# Nanobody design review: a DUF7282 domain-containing protein

A loop methionine, flanked by a glutamate and a lysine, is the landmark of this site on a DUF7282 domain-containing protein from Roseobacteraceae.

Target sequence: MAPAVEAVDQDVSNGVVSASKITAGENGWLVVHRTDAEMKPGPVVAYAPIRKGETTDVAAILQEEVASGDMLMLMIHAEAGGMKTGVFEYTLGATEDGPIKPDGKLVMTTITAQ

Starting nanobody (VHH): QVQLQESGGGLVQAGGSLRLSCAASGSTFSFDKMGWYRQAPGKLRELVAAIWYNGNTNYADSVKGRFTISRDNAKNTVYLQMNSLKAEDTAVYYCNAWNLLRSDEYDYWGQGTQVTVSS

Modelled complex:
Amino acid sequence: MAPAVEAVDQDVSNGVVSASKITAGENGWLVVHRTDAEMKPGPVVAYAPIRKGETTDVAAILQEEVASGDMLMLMIHAEAGGMKTGVFEYTLGATEDGPIKPDGKLVMTTITAQ
Amino acid sequence: QVQLQESGGGLVQAGGSLRLSCAASGSTFSFDKMGWYRQAPGKLRELVAAIWYNGNTNYADSVKGRFTISRDNAKNTVYLQMNSLKAEDTAVYYCNAWNLLRSDEYDYWGQGTQVTVSS
């Protein structure tokens, strides 16, 4: 089962961003990064735990206001060896809870906040 | 050693079209993101278009509707179809490839190809 994250442009004014479907090969994290026109992952603004398998309607609480027109990147991250279940410990450049890269490819999608 | 080679630049009349190509060599893996940037004399380099491995794209407002970015992941090649060219599109166009490996970012740049749009 190939890992994937699906999401669409959506209104996030209520402080929640949702993936419509997540397929995960292992337990891990849905992580929401800010991004921009260059489409590189930026600072994390939301995260939610995910379980192995398919899950629909995975919601993450935004840690800051996201304006209409802002771009977000939803990405699947690992749980660091499974040792800290339920605690997200990623910053860009860190080795803990970093993005998964099955077959050398990041699992991500981008959306624009409505 | 990764190298990016642009081709397809040149002189074209306003309203015309060009297709840029950029092939990567020295890599056995696909890049997460590829893109095109441009720099006109006396100006800062600016994004033209970006494309992710999964096909997600973004364009600068100034080229939206006129330019189309695409990629062939099997060939590690990115393309830029440039239609309805304007004098303002005159610039050196640079290919870019980007990868995130074990949380480290790797950025690669081509040497650039000149596009000149005459009126």

Every structure and outcome here is computed, and none has been checked by experiment. Numbering is sequential along each chain and follows no antibody scheme.

That methionine is target Met39. At the start, the binder's CDR2 lies against it and the nearby strand, CDR1 and CDR3 form salt bridges with target lysines, and the framework meets target Ala37 and Glu38. Each trial changes binder residues in the incumbent, the best design so far, and is judged against it.

## CDR2 and the target strand

Trial 1 changes asparagine 56 to serine in CDR2 and serine 103 to arginine in CDR3, and ranks about the same. Ser56 gives up a hydrogen bond to the backbone of target Thr110 and only grazes target Met39. Where Ser103 rests against target Gly93, Arg103 skims the same loop. Neither original contact seems essential, and the starting design stays.

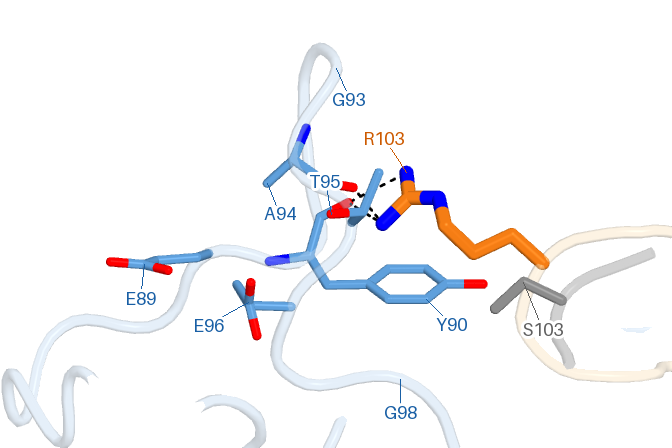
Serine 103 to arginine near target Gly93, Ala94 and Thr95, with the old side chain gray, the new one orange and target residues blue. In every panel, a dashed line is a polar contact in that particular model; the description keeps to bonds found in a majority of the models.

Trial 2 changes asparagine 54 to methionine and asparagine 56 to methionine, and predicted affinity decreases sharply. These CDR2 asparagines hydrogen-bond to the target backbone at Met108 and Thr110, respectively. The variant has no reliable placement, but methionine cannot donate such bonds, which may explain the loss.

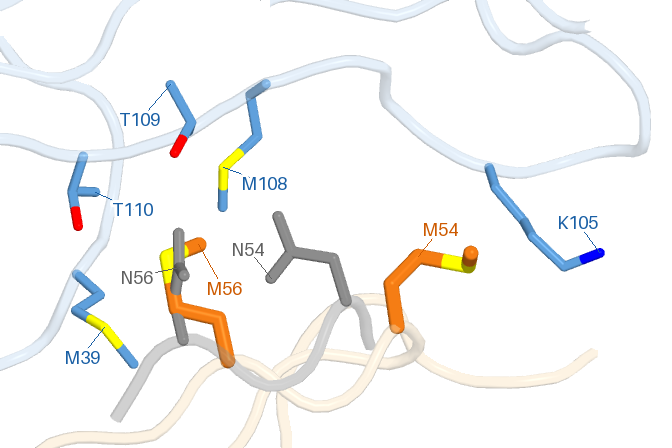
Asparagines 54 and 56 to methionine, beside target Met108, Thr109 and Thr110.

Trial 3, tyrosine 53 to arginine with asparagine 58 to aspartate, ranks far worse. In the incumbent's CDR2, Tyr53 hydrogen-bonds to target Lys105 and Asn58 to the backbone of target Ala37. The new contacts are uncertain. Arginine would bring positive charge toward a lysine, and aspartate lacks the amide's hydrogen-bond donor, so either could be responsible.

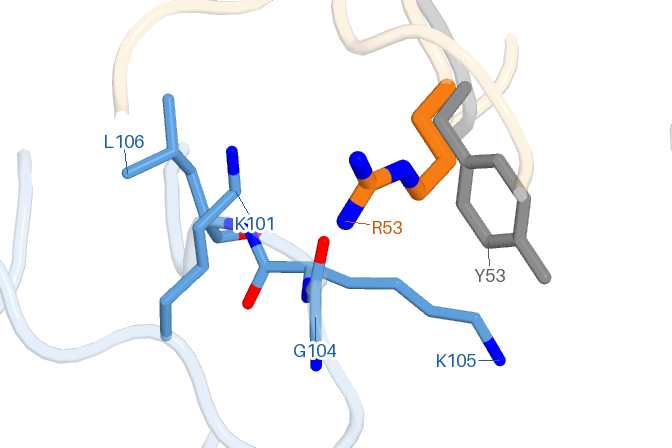
Tyrosine 53 to arginine, overlaid on the earlier pose near target Lys101 and Lys105.

Trial 4 changes phenylalanine 29 to serine and tyrosine 53 to tryptophan, and outperforms the incumbent in silico. Trp53 still lies against target Lys105, but trades the hydrogen bond there for one to the backbone of target Leu106, a residue its larger ring also touches. Binder Asp32 gains a bond to that backbone too, and binder Ala50 meets target Met39. Position 29 in CDR1 has no lasting contact in either form, so tryptophan is the likelier contributor, though it is not tested alone. Both changes carry forward.

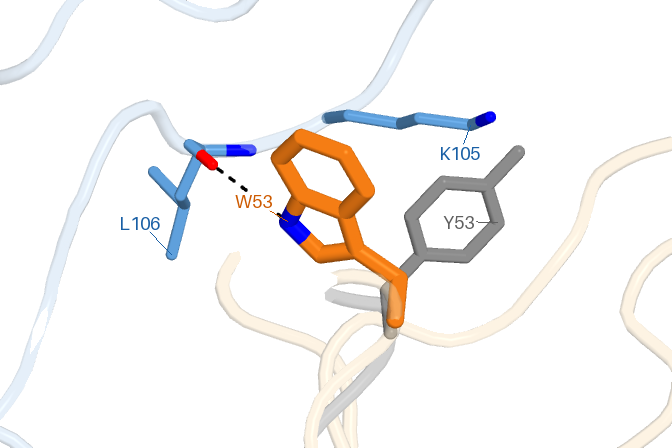
Tyrosine 53 to tryptophan beside target Lys105 and Leu106.

## The end of CDR2 and the CDR3 loop

In trial 5, asparagine 58 to glycine and tryptophan 98 to arginine make the design underperform badly in silico. Asn58 touches target Ala37, Met39 and Met71, while Trp98 in CDR3 covers target Lys40 and Pro41. No dependable pose emerges. Placing a cation where an aromatic ring meets a lysine is a plausible cause, though glycine's share cannot be separated.

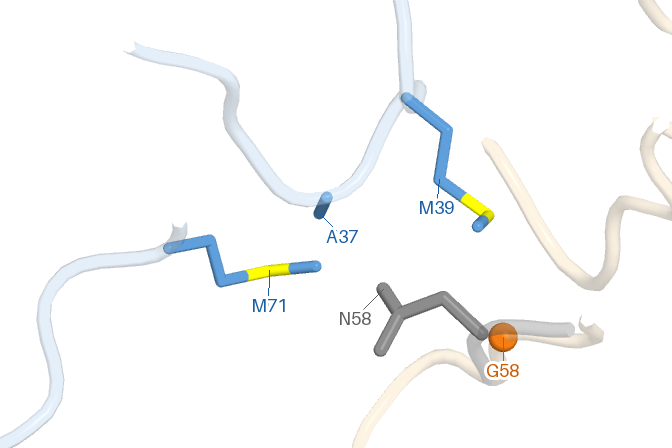
Asparagine 58 to glycine, overlaid on the earlier pose near target Ala37, Met39 and Met71.

Trial 6 pairs asparagine 58 to aspartate with leucine 100 to phenylalanine and ranks much worse. Leu100 in CDR3 leans on target Leu106 and bonds through its backbone to target Lys101. The variant's placement is unresolved. The ring may crowd this spot, but aspartate at 58, shared with trial 3, is also suspect.

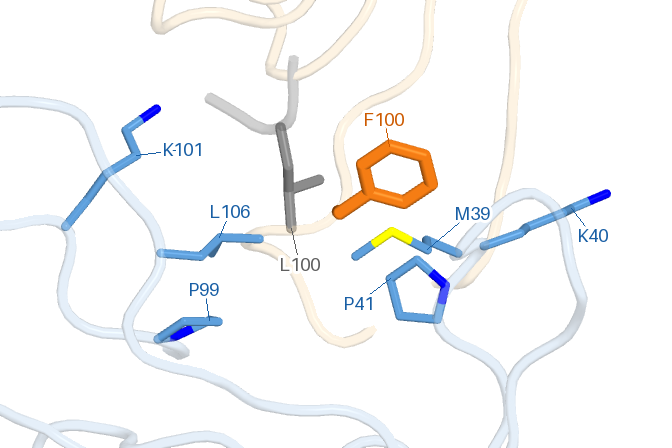
Leucine 100 to phenylalanine among target Pro41, Pro99, Lys101 and Leu106.

Trial 7 changes asparagine 56 to glutamine and serine 103 to glycine, and predicted affinity increases. Gln56 keeps the incumbent's hydrogen bonds to target Thr109 and Thr110 and adds close packing against both, perhaps because its extra methylene lets it lie along the strand. Gly103 loses serine's bonds to the backbone of target Gly93 and Ala94, but may let CDR3 bend more freely. The pair enters the incumbent together.

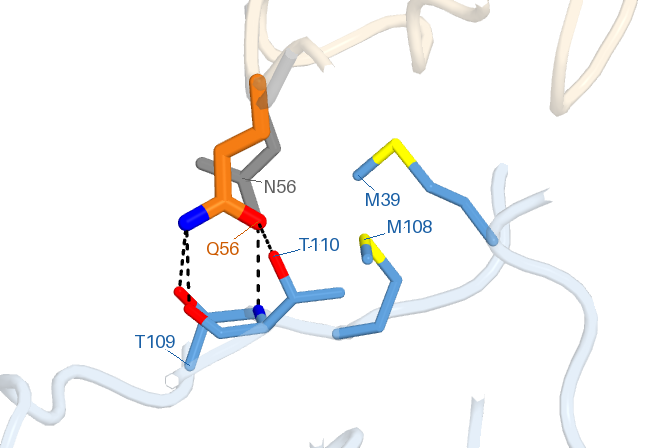
Asparagine 56 to glutamine beside target Thr109 and Thr110.

## Around target Met39 and the nearby lysines

Trial 8, lysine 33 to isoleucine with tryptophan 53 to tyrosine, ranks far worse. Lys33 in CDR1 runs along target Glu38 to Lys40 and bonds to the Glu38 backbone, whereas Ile33 touches only Lys40. Tyr53 regains its bond to target Lys105 but lets go of target Leu106. The Asp32 and Ala50 contacts gained in trial 4 vanish, as does the salt bridge from binder Asp107 to target Lys40. Both patches appear to loosen.

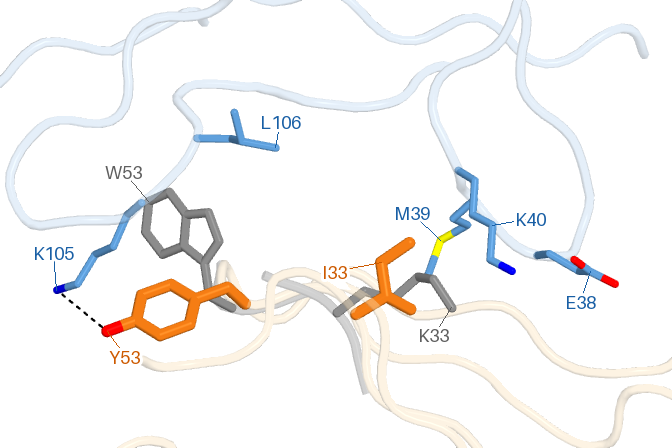
Lysine 33 to isoleucine and tryptophan 53 to tyrosine, with target Glu38, Lys40, Lys105 and Leu106.

With alanine 50 to aspartate and asparagine 54 to aspartate in trial 9, predicted affinity decreases steeply. Ala50 in CDR2 sits against target Met39, and Asn54 bonds to the backbone of target Met108. The variant cannot be placed with confidence. Burying a charge against methionine and removing a hydrogen-bond donor are both plausible costs.

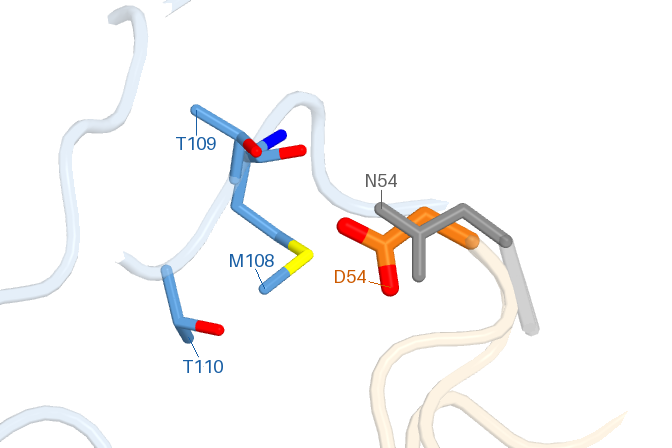
Asparagine 54 to aspartate, overlaid on the earlier pose beside target Met108, Thr109 and Thr110.

Trial 10 changes alanine 50 to lysine and asparagine 99 to proline, and underperforms heavily in silico. Lysine may be too long and polar for alanine's place against target Met39. Asn99 only brushes target Lys101, but proline could distort CDR3. Without a trustworthy pose, both explanations stay open.

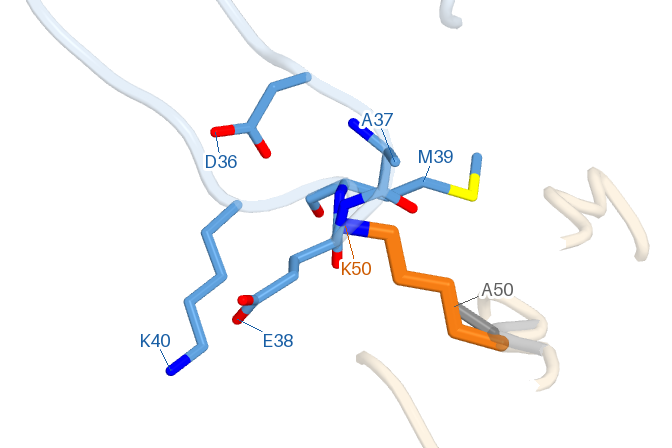
Alanine 50 to lysine, overlaid on the earlier pose near target Ala37, Glu38 and Met39.

Trial 11, tryptophan 52 to threonine with glutamine 56 to phenylalanine, ranks worse. Trp52 in CDR2 covers a hydrophobic patch of target Met39, Met73, Leu106 and Met108, and bonds to the Met39 backbone. Thr52 keeps only the packing against Met39 and Met108. Phe56 touches target Thr109 but makes none of glutamine's hydrogen bonds. Binder Lys33 and Ala50 also pull away from target Met39, with Lys33 close to the like-charged target Lys40. Any of these shifts could contribute.

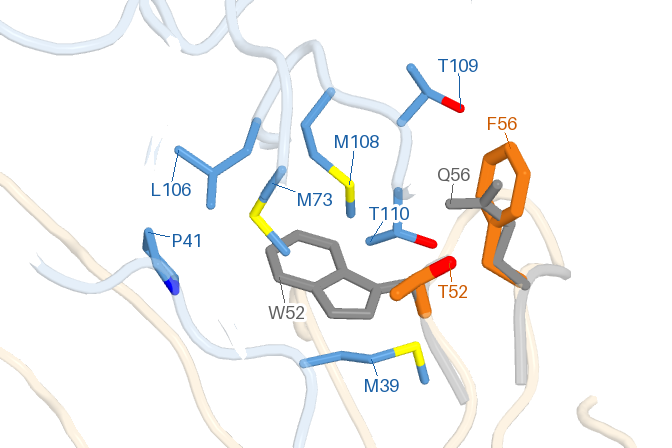
Tryptophan 52 to threonine and glutamine 56 to phenylalanine, with target Met39, Met73, Met108 and Thr109.

Trial 12 combines glutamine 56 to phenylalanine with tryptophan 98 to phenylalanine, and predicted affinity decreases greatly. Phe56 lies against target Met39 and Thr110, again without hydrogen bonds, while Phe98 still covers target Lys40 and Pro41. Binder Asp32 loses its bond to target Leu106, and binder Ala50 its contact with target Met39. Together with trial 11, this suggests that an aromatic ring at 56 suits the strand poorly, although neither trial isolates it.

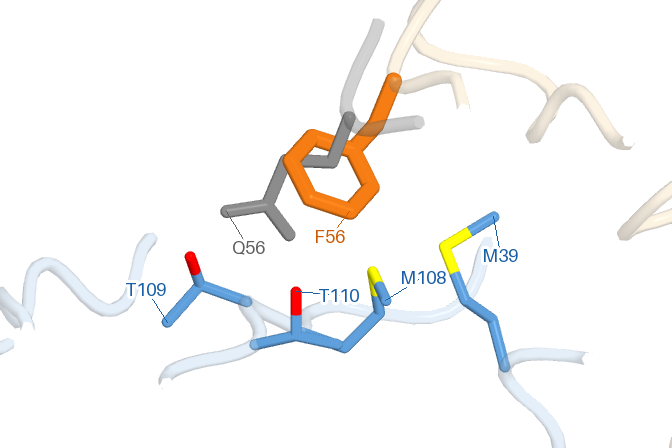
Glutamine 56 to phenylalanine near target Met39, Thr109 and Thr110.

Trial 13 changes aspartate 32 to isoleucine and lysine 33 to phenylalanine, and ranks much worse. Asp32 forms a salt bridge with target Lys101, and Lys33 bonds to the backbone of target Glu38. Hydrophobic side chains can supply neither interaction, which may be why this CDR1 variant finds no settled position.

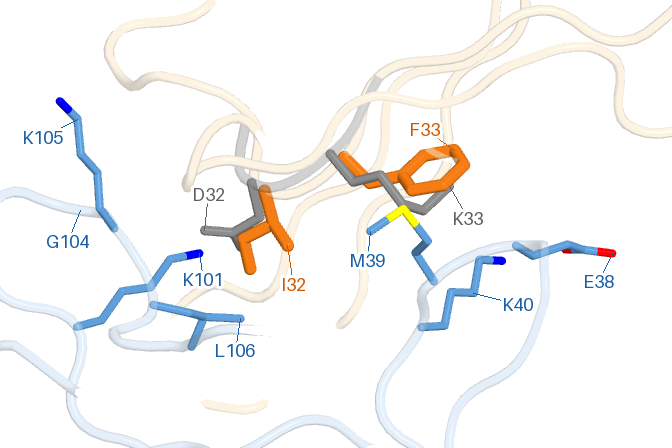
Aspartate 32 to isoleucine and lysine 33 to phenylalanine, overlaid on the earlier pose near target Glu38, Lys101 and Leu106.

Trial 14, aspartate 32 to lysine with tryptophan 52 to histidine, underperforms in silico by a wide margin. The new arrangement is uncertain, but reversing the charge at 32 would turn attraction to target Lys101 into repulsion. Histidine also offers the target methionines a smaller, more polar surface.

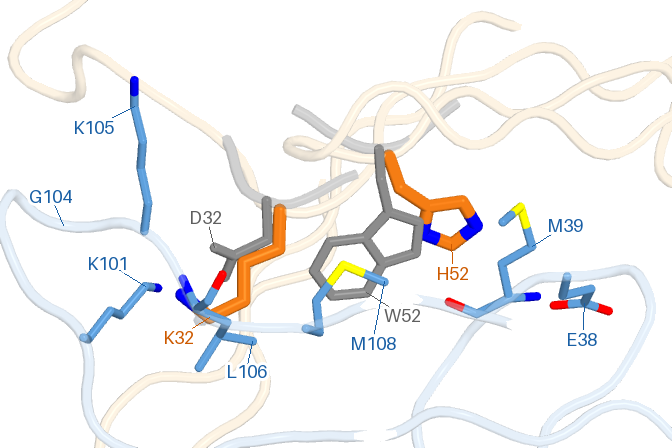
Aspartate 32 to lysine and tryptophan 52 to histidine, overlaid on the earlier pose near target Met39, Lys101 and Met108.

In trial 15, tryptophan 52 to glutamine and leucine 101 to valine leave predicted affinity essentially unchanged. Gln52 keeps the backbone bond to target Met39 and contact with Met39 and Met108, but no longer reaches target Met73 or Leu106. In CDR3, Val101 only grazes target Lys101, which leucine rests against. Binder Lys33 loses its hold on target Glu38 and Met39 and nears target Lys40. The contacts do not explain why these losses cost so little, but position 52 apparently needs no large ring. The incumbent stays.

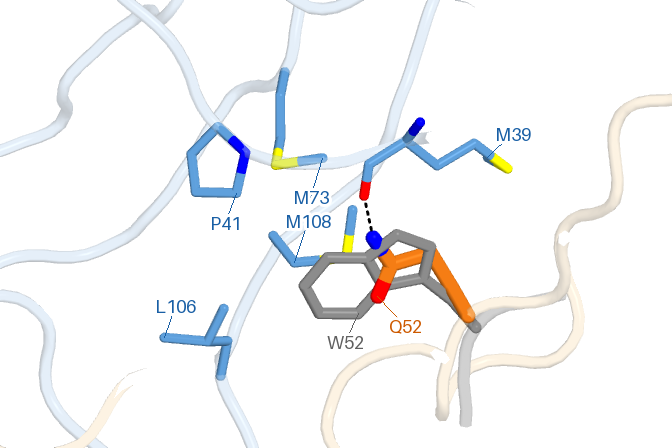
Tryptophan 52 to glutamine among target Met39, Met73, Leu106 and Met108.

Trial 16 changes alanine 50 to lysine and glutamate 105 to glutamine, and ranks far worse. Glu105 in CDR3 hardly meets target Lys40, though its charge may help at a distance. As in trial 10, no reliable pose results, which adds to the suspicion that lysine cannot fit where Ala50 meets target Met39.

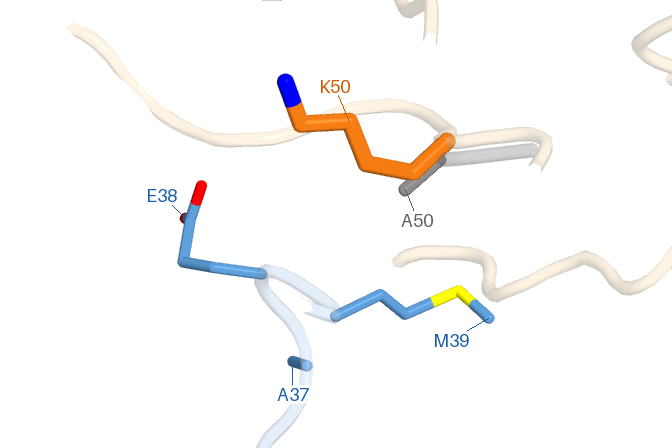
Alanine 50 to lysine beside target Ala37, Glu38 and Met39.

Trial 17 changes tryptophan 52 to leucine and tryptophan 98 to tyrosine, and ranks better. Leu52 touches target Met39, Met73 and Met108, giving up the backbone bond and target Leu106. Tyr98 stays against target Lys40 and Pro41. Elsewhere, binder Trp53 reaches target Met108, binder Ser30 meets target Lys105, and binder Gly103 forms a backbone-to-backbone hydrogen bond with target Gly93. Binder Lys33 loses its packing but keeps its hydrogen bond. The smaller side chains may let the surrounding loops settle closer, and both carry forward.

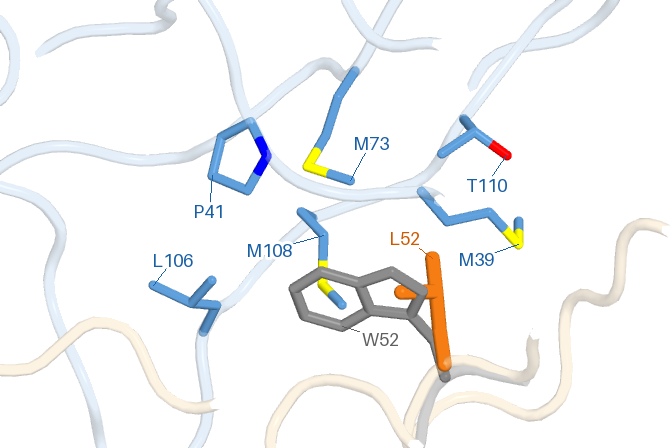
Tryptophan 52 to leucine among target Met39, Met73 and Met108.

Trial 18, leucine 52 to isoleucine with asparagine 58 to glycine, ranks about level with the incumbent. Ile52 keeps target Met39 and Met108 but misses Met73, and Gly58 drops the bond to target Ala37. Binder Lys33 loses its bond to target Glu38, and binder Trp53 its contact with target Met108. Nothing in the contacts offsets these losses. Asn58 therefore looks dispensable here, which points to Arg98 as the likelier problem in trial 5. Neither change is kept.

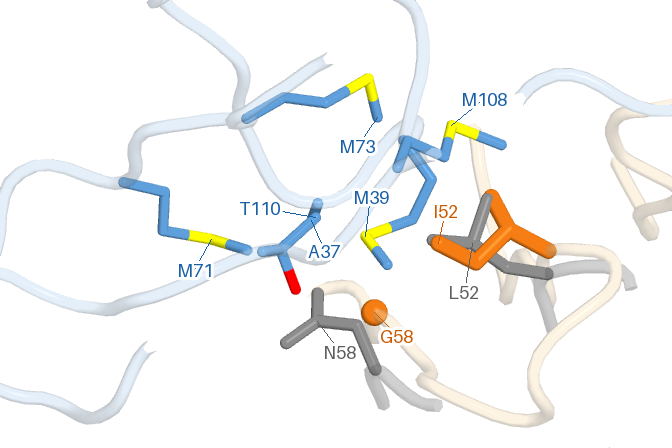
Leucine 52 to isoleucine and asparagine 58 to glycine, with target Ala37, Met39, Met73 and Met108.

## The whole interface

The design from trial 17 is the overall best. It ranks far better than the start, and its interface is predicted with confidence. It carries Ser29 and Trp53 from trial 4, Gln56 and Gly103 from trial 7, and Leu52 and Tyr98 from trial 17.

Final sequence: QVQLQESGGGLVQAGGSLRLSCAASGSTSSFDKMGWYRQAPGKLRELVAAILWNGQTNYADSVKGRFTISRDNAKNTVYLQMNSLKAEDTAVYYCNAYNLLRGDEYDYWGQGTQVTVSS

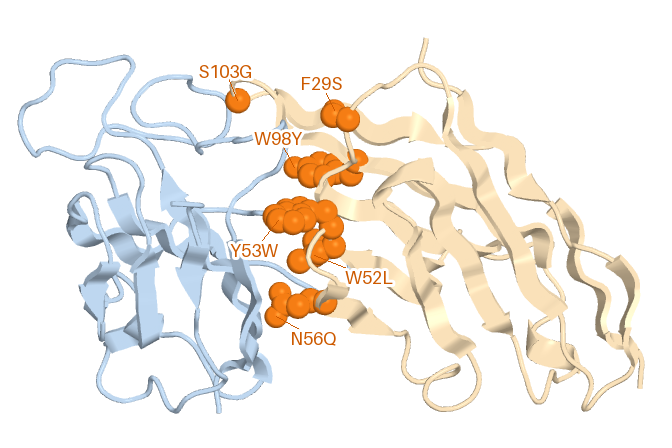
The final complex, with the target pale blue, the binder pale orange and side chains that differ from the start as orange spheres.

The predictions favor a CDR2 that is hydrophobic over the target methionines and polar along the strand. That means a small residue at binder position 50, leucine at 52 (with some latitude), tryptophan at 53, and neutral amides at 54 and 56. They also favor aspartates at binder positions 32 and 107 facing target Lys101 and Lys40, lysine at 33 beside target Glu38, and an aromatic residue such as tyrosine at 98 over target Lys40 and Pro41.

Because the changes come in pairs, each single-position preference is an inference. On that basis, the predictions favor avoiding charge at 50, aspartate at 54 or 58, arginine at 53 or 98, lysine at 32, and hydrophobic replacements for the hydrogen-bonding side chains at 32, 33, 54 and 56.